Substitutions in a minibinder against a Hoeflea HTH domain-containing protein

The starting design was an 85-residue minibinder that laid its beta strands across the helices and loops of a DNA-binding HTH domain-containing protein from Hoeflea. Every structure and outcome here is a prediction, with no binding measurements behind it.

Target sequence: MADKRSDAKDGATGARKAASDQLGDARKALPGLVRDSGLFDLDYDPSELARMNQIFEHLPDQTVFDLSARLRSVIAEKEPDFVAFSEVFGISPAERKLLESLVEGLTVVAHAERAGISVNTARTHMRRLLEKTGSGGQLDLIRKVHATA

Starting binder: SKDIKYYDEKDKEYAEEVEKIVEKFGFKLESANLLSEKEKKLRFLIIVYDKEGRLELGIIDLKKGKLKVKDSELKGKIKEIDINN

The predicted pose of the binder on its target:
């Protein structure tokens, strides 16, 4: 067996799944994330839970990613170590600001508005974040940064 | 705004009504999907952005006049709003 990961940080040389696999994982995780968030602990109808699962199966891909990222950030009470993460992956200050916004639950567009930069600039920061961290998408990026907590 | 991305076509009129209601309380509607429709219950699962651009999940009942939204500023507690007051 090859020692491709003798010093692996996140198993980047392992079989990183395609974006469609990450979407399927995110979609299947949504009901548990909603439950862990406490949204339905006040008042619910069991048939509504079944309907909610149907709704999640048909949500647009970007909405699934955004919701999953938000719920994971809310459930993960411990603040990530953004400085350490940035040092490990060579992340620039501008890229780190976007990362912090994503953990807060902002979309890339909302970050651009808050930071006073163009959406294209924010999307460039996102692309570089994904490249530098070897992340298959935003959900993978958020999971990695929370591992530094 | 003018397009609610994620709805069943038969629910479009309800989604537009939900949009107007949540905007009065400072939310921007991203998605509204029917959860249940009964004689005294008309509930939608909603996804909204708050004033700071945070994505939040909620439930709105158009017949009971209740909006429930997860409020990250209250450590994930559910904020319940009477939409008729």
């Amino acid at each position: 067996m090859a020692d491709k990961r003798s010093d692996a940080k996140d198993g980047a040389t392992g079989a990183r799944k395609a974006a469609s696999d990450q979407l399927g994982d995110a979609r299947k995780a949504l009901p548990g994330l909603v439950r862990d968030s406490g949204l339905f602990d006040l008042d619910y109808d069991p048939s509504e839970l079944a309907r909610m699962n149907q709704i999640f199966e048909h949500l647009p891909d970007q909405t699934v990613f955004d919701l999953s990222a938000r719920l994971r950030s809310v459930i993960a009470e411990k603040e990530p170590d953004f400085v350490a993460f940035s040092e490990v992956f060579g992340i620039s200050p501008a890229e780190r600001k976007l990362l912090e916004s994503l953990v807060e639950g902002l979309t890339v567009v909302a970050h651009a508005e808050r930071a006073g930069i163009s959406v294209n600039t924010a999307r460039t920061h996102m692309r570089r974040l994904l490249e530098k961290t070897g992340s298959g998408g935003q959900l993978d990026l958020i999971r990695k940064v929370h591992a530094t907590a | 705004s003018k397009d609610i991305k994620y709805y069943d076509e038969k629910d479009k009129e309800y989604a537009e009504e939900v949009e107007k209601i949540v905007e009065k309380f400072g939310f921007k509607l991203e998605s509204a999907n029917l959860l249940s429709e009964k004689e005294k219950k008309l509930r939608f699962l909603i996804i909204v952005y708050d004033k700071e651009g945070r994505l939040e999940l909620g439930i709105i009942d158009l017949k009971k006049g209740k909006l429930k939204v997860k409020d990250s500023e209250l450590k994930g507690k559910i904020k319940e709003i009477d939409i008729n007051n």

The binder's Leu35, Leu45 and Ile47 covered a hydrophobic stretch of the target formed by Met52, Ile55, Phe56 and Leu59. Binder Leu55, Leu57, Ile59 and Ile78 continued the interface over target Val34, Leu39, Phe40 and Leu67. Salt bridges joined binder Lys41, Arg43 and Glu56 to target Asp45, Glu48 and Arg70, respectively. Each trial altered the incumbent, meaning the best binder so far.

Trial 1, S31D/E52D, left predicted binding unchanged. Binder position 31 only grazed target Leu59 as either serine or aspartate, and loop position 52 had no lasting contact, so there was probably little to disturb.

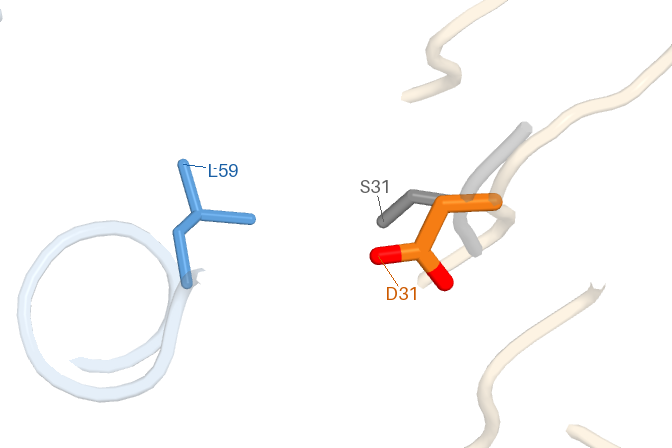
S31D near target Leu59, with the old side chain gray, the new one orange and target residues blue. Each close-up shows one of several predicted models, with close polar atoms joined by dashes; a bond that most other predictions lack is treated as absent in the text.

Trial 2, E56F/G76D, ranked about level with the incumbent. Binder Glu56 lost its salt bridge to target Arg70, which the phenylalanine merely brushed, and Asp76 lost glycine's faint contact with target Ser37. The bridge appeared dispensable.

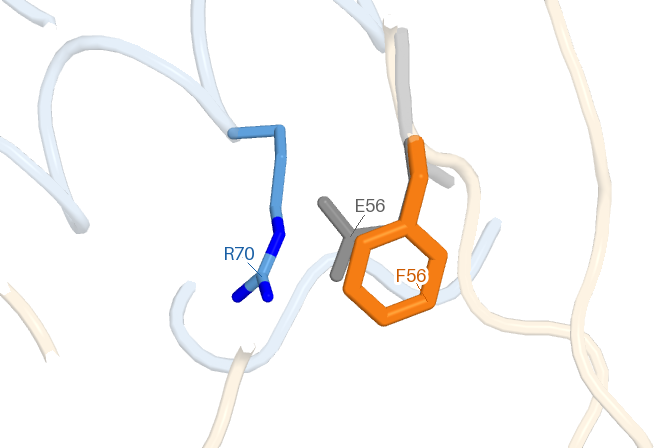
E56F beside target Arg70.

With Y6Q/Y49F in trial 3, predicted binding was again unchanged. Neither position engaged the target steadily, before or after.

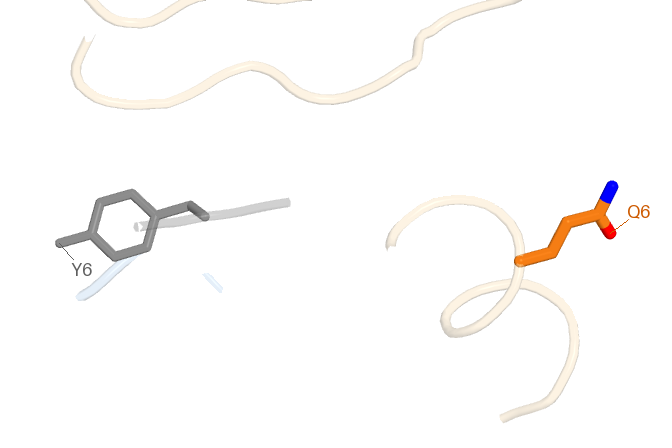
Y6Q, with the old binder overlaid on the new pose and no target residue near enough to draw.

Trial 4, K70I/L74K, outperformed the starting design in silico and became the incumbent. Binder Lys70 had hydrogen-bonded to the backbone of target Ser37. In a shifted pose, the isoleucine on strand 4 lay against target Arg70, Leu71 and Val74, a plausible home for a nonpolar side chain. Position 74 stayed off the interface. Binder Lys64 also gained a salt bridge to target Asp43, and binder Lys68 a hydrogen bond to the target backbone at Gly38. With so much moving, neither substitution could take the credit alone.

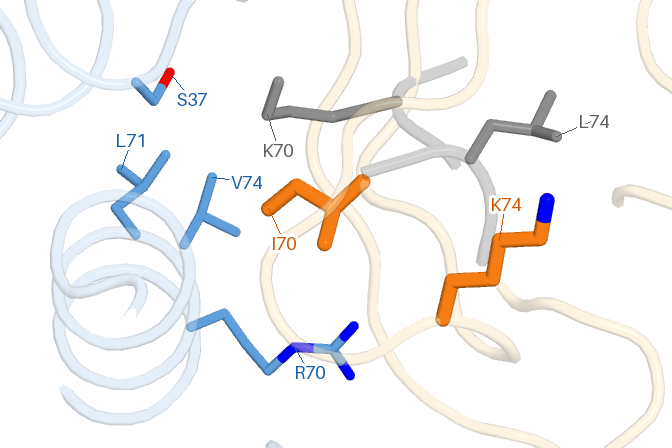
K70I/L74K with target Ser37, Arg70, Leu71 and Val74.

In trial 5, N33Y/R43Y was predicted to impair binding. Binder Tyr33 kept asparagine's contact with target Ile55 and added Leu59. However, binder Arg43 had formed salt bridges with target Asp43 and Glu48, whereas tyrosine only skimmed Glu48. Losing a positive charge beside this acidic patch may have outweighed the added packing.

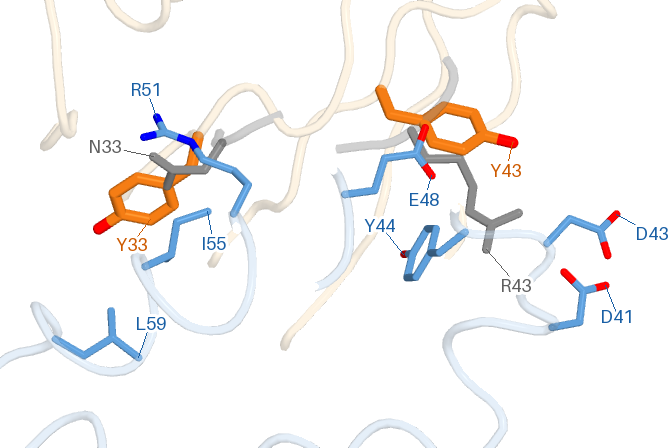
N33Y/R43Y with target residues including Asp43, Glu48, Ile55 and Leu59.

Trial 6, L45H/I47V, ranked far lower than the incumbent. Binder Leu45, on strand 2, had spanned target Met52, Ile55 and Phe56, but histidine kept only Phe56. The shorter Val47 touched target Leu67 instead of Leu59. A polar ring likely suited this hydrophobic surface poorly, although the valine may have contributed.

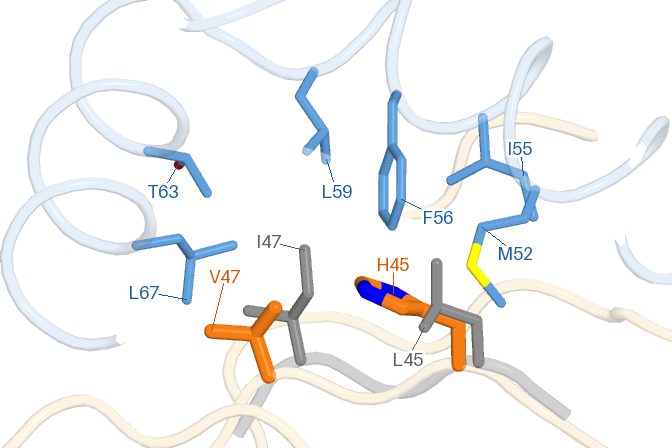
L45H/I47V with target Met52, Ile55, Phe56, Leu59, Thr63 and Leu67.

Predicted binding was essentially unchanged by E30D/I70K in trial 7. Binder Asp30 just reached target Thr63. The pose shifted, and the restored lysine lay along target Leu39 and Val74 and paired with Glu77, despite sitting near the like-charged Arg70. A lysine can supply both a hydrocarbon stem and a charged tip, so isoleucine did not seem essential here.

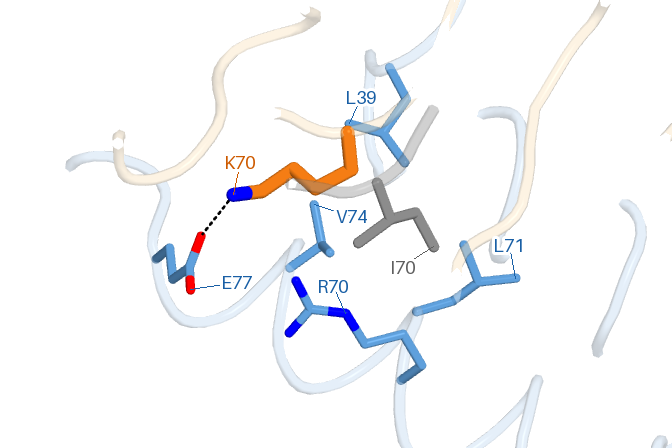
I70K with target Leu39, Arg70, Leu71, Val74 and Glu77.

Trial 8, K75E/G76F, performed about as well as the incumbent in silico. Binder Phe76 rested on target Ser73 and Val74, where glycine had scarcely reached Val74, and position 75 stayed clear of the target. The extra packing from this loop brought no evident gain.

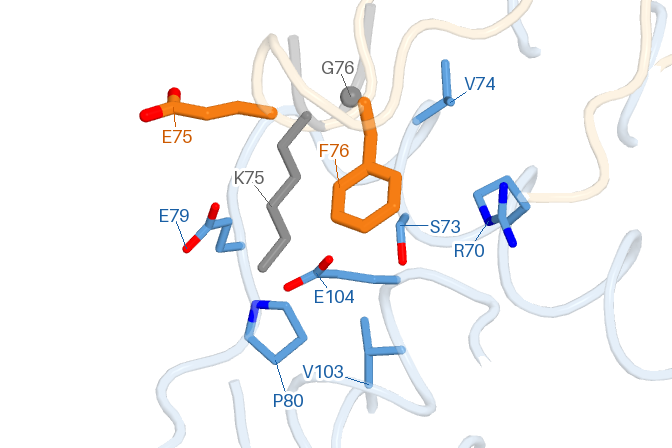
K75E/G76F near target residues including Arg70, Ser73 and Val74.

The L35D/K75Q variant of trial 9 was expected to be a much weaker binder. Binder Leu35, on strand 1, had lain against target Arg51 and Met52. Aspartate gave that up for a hydrogen bond to target Tyr44, and the salt bridges to target Asp43 disappeared. Binder Gln75 gained a hydrogen bond to the backbone of target Ser73. The likelier culprit was the aspartate, which removed nonpolar cover and put a negative charge near target Glu48.

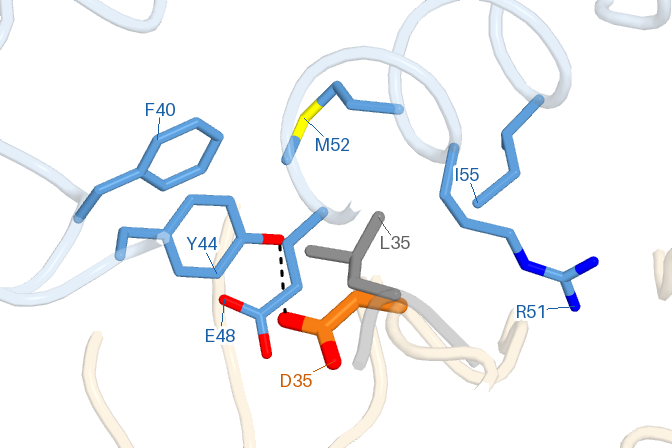
L35D with target Phe40, Tyr44, Glu48, Arg51, Met52 and Ile55.

Trial 10, L45V/I78V, made no real difference to predicted binding. Binder Val45 still reached target Met52, Ile55 and Phe56, and binder Val78 still touched target Leu39. Smaller aliphatic side chains apparently sufficed.

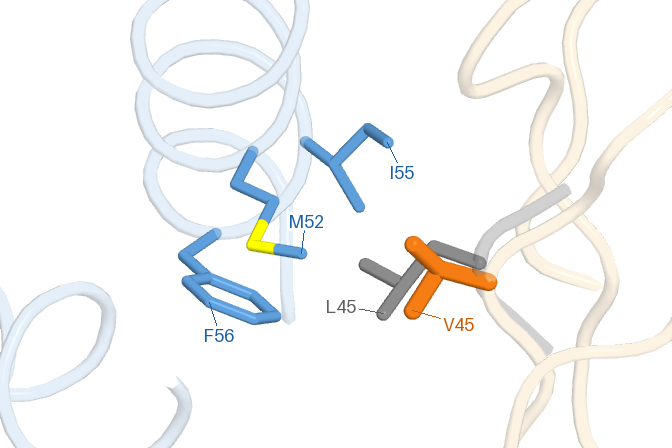
L45V against target Met52, Ile55 and Phe56.

For L35E/L45K in trial 11, predicted binding was sharply reduced. No reliable pose emerged, so new contacts could not be assigned. Both leucines had contacted target Met52, and placing charges on that hydrophobic surface would presumably cost them their hydration.

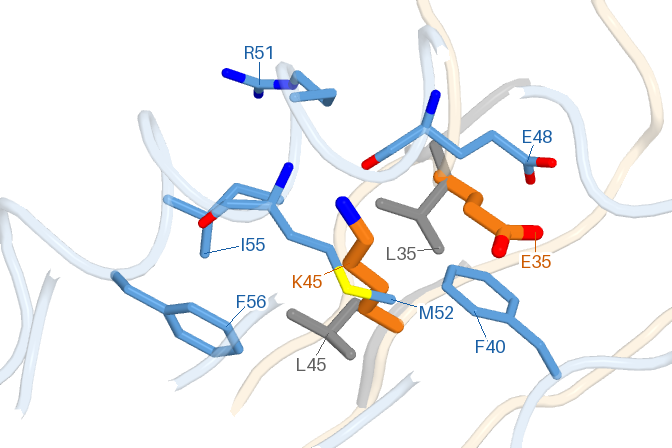
L35E/L45K overlaid on the earlier design's pose, near target residues including Met52, Ile55 and Phe56.

Trial 12, L57F/K75P, underperformed the incumbent in silico. On strand 3, binder Leu57 had touched target Leu39, Leu67 and Leu71. Phenylalanine exchanged Leu71 for Val34 and Phe56, while position 75 remained out of contact. The contacts did not explain the decline, though the ring might have fitted awkwardly or proline might have strained the loop.

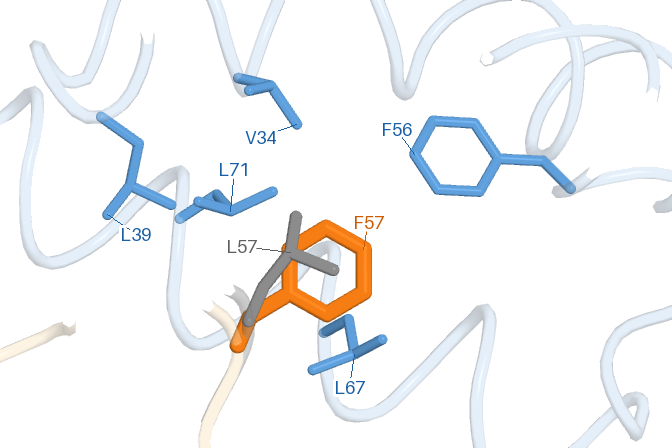
L57F among target Val34, Leu39, Phe56, Leu67 and Leu71.

In trial 13, G53K/I78S was predicted to improve binding, and it became the incumbent, retaining K70I/L74K. Binder position 53 had no stable target contact either way, and Ser78 on strand 5 touched target Leu39 as isoleucine had. Elsewhere, binder Lys5 and Tyr7 settled against target Pro60 and His58, and binder Ser36 regained a hydrogen bond to target Glu48. Binder Leu57 and Ile59 lost contact with target Leu39. Any benefit seemed indirect and could not be assigned to one substitution.

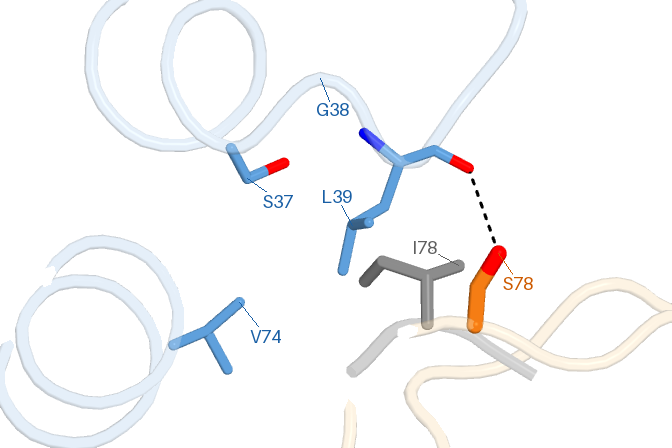
I78S with target Ser37, Gly38, Leu39 and Val74.

Trial 14, D11S/K68V, ranked about the same as the new incumbent. Binder Ser11 came faintly into contact with target Arg51. Binder Val68 kept lysine's packing against target Phe40 but lost its hydrogen bond to the Leu39 backbone, suggesting that this bond was not critical.

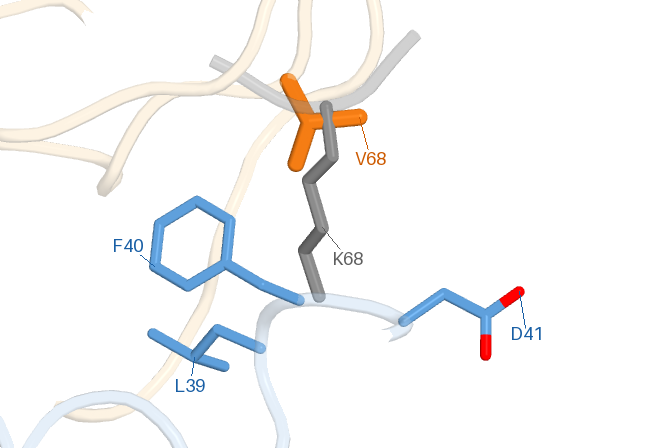
K68V with target Leu39, Phe40 and Asp41.

L35D/I70F, in trial 15, was predicted to impair binding severely. Binder Leu35 had been lying against target Glu48 and Met52, and aspartate held no contact at all. Binder position 70 went from touching target Phe40 and Val74 to touching Ser37, Leu39, Leu71 and Val74. L35D had now accompanied a large drop with different partners, strengthening the case against it, though Phe70 could also have been unfavorable.

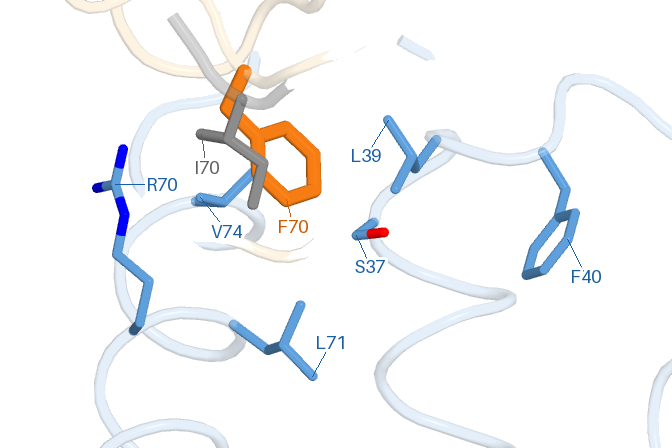
I70F with target Ser37, Leu39, Phe40, Arg70, Leu71 and Val74.

Trial 16, L35I/L45I, ranked lower than the incumbent. Binder Ile35 kept target Met52 and traded Glu48 for Arg51, while binder Ile45 kept all of leucine's partners. Binder Lys5 lost target Pro60, and binder Lys68 lost its hydrogen bond to the target backbone. Since valine had been tolerated at 45, branching near the backbone was not enough to explain a loss there. Position 35 may have needed leucine's shape, but the pair was not separated.

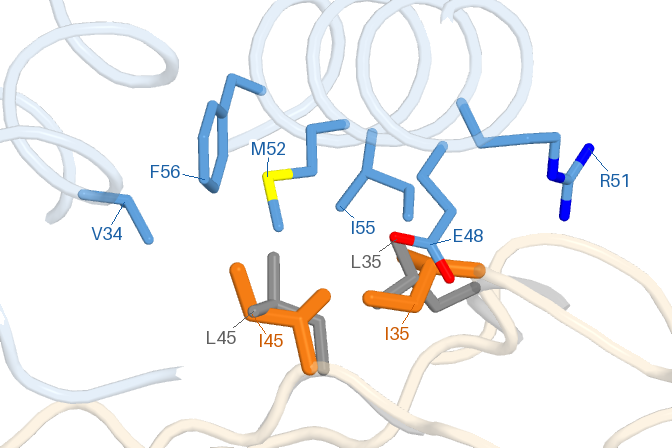
L35I/L45I with target Val34, Glu48, Arg51, Met52, Ile55 and Phe56.

The best design overall was that of trial 13, carrying G53K/K70I/L74K/I78S. It ranked far higher than the start, and its interface was predicted with confidence.

Final binder: SKDIKYYDEKDKEYAEEVEKIVEKFGFKLESANLLSEKEKKLRFLIIVYDKEKRLELGIIDLKKGKLKVIDSEKKGKSKEIDINN

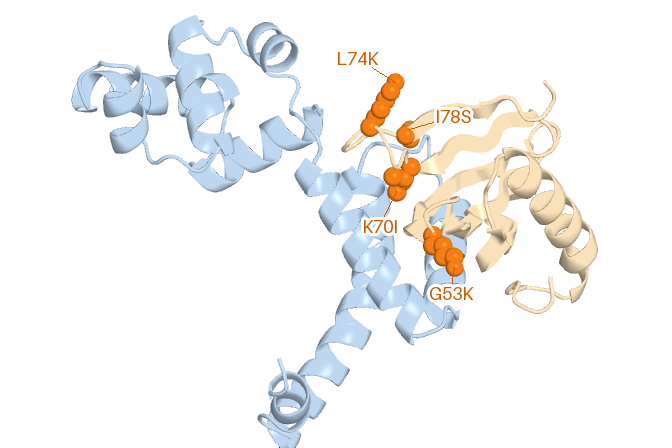
The whole final complex, with the target pale blue, the binder pale orange and side chains that differ from the start as orange spheres.

The predictions favored aliphatic cover for target Met52, Ile55 and Phe56, with leucine at binder position 35 and leucine or valine at 45. They also favored keeping binder Ile47 against target Leu59, Leu57 against the patch around target Leu67, and the positive Arg43 beside target Glu48. Binder position 70, facing target Val74, accepted isoleucine or lysine, and position 78, beside target Leu39, could be as small as serine. The main things to avoid were charged or polar side chains at 35 and 45, and added aromatic contacts never came with a better ranking. Because substitutions came in pairs, these single-position preferences remained inferences.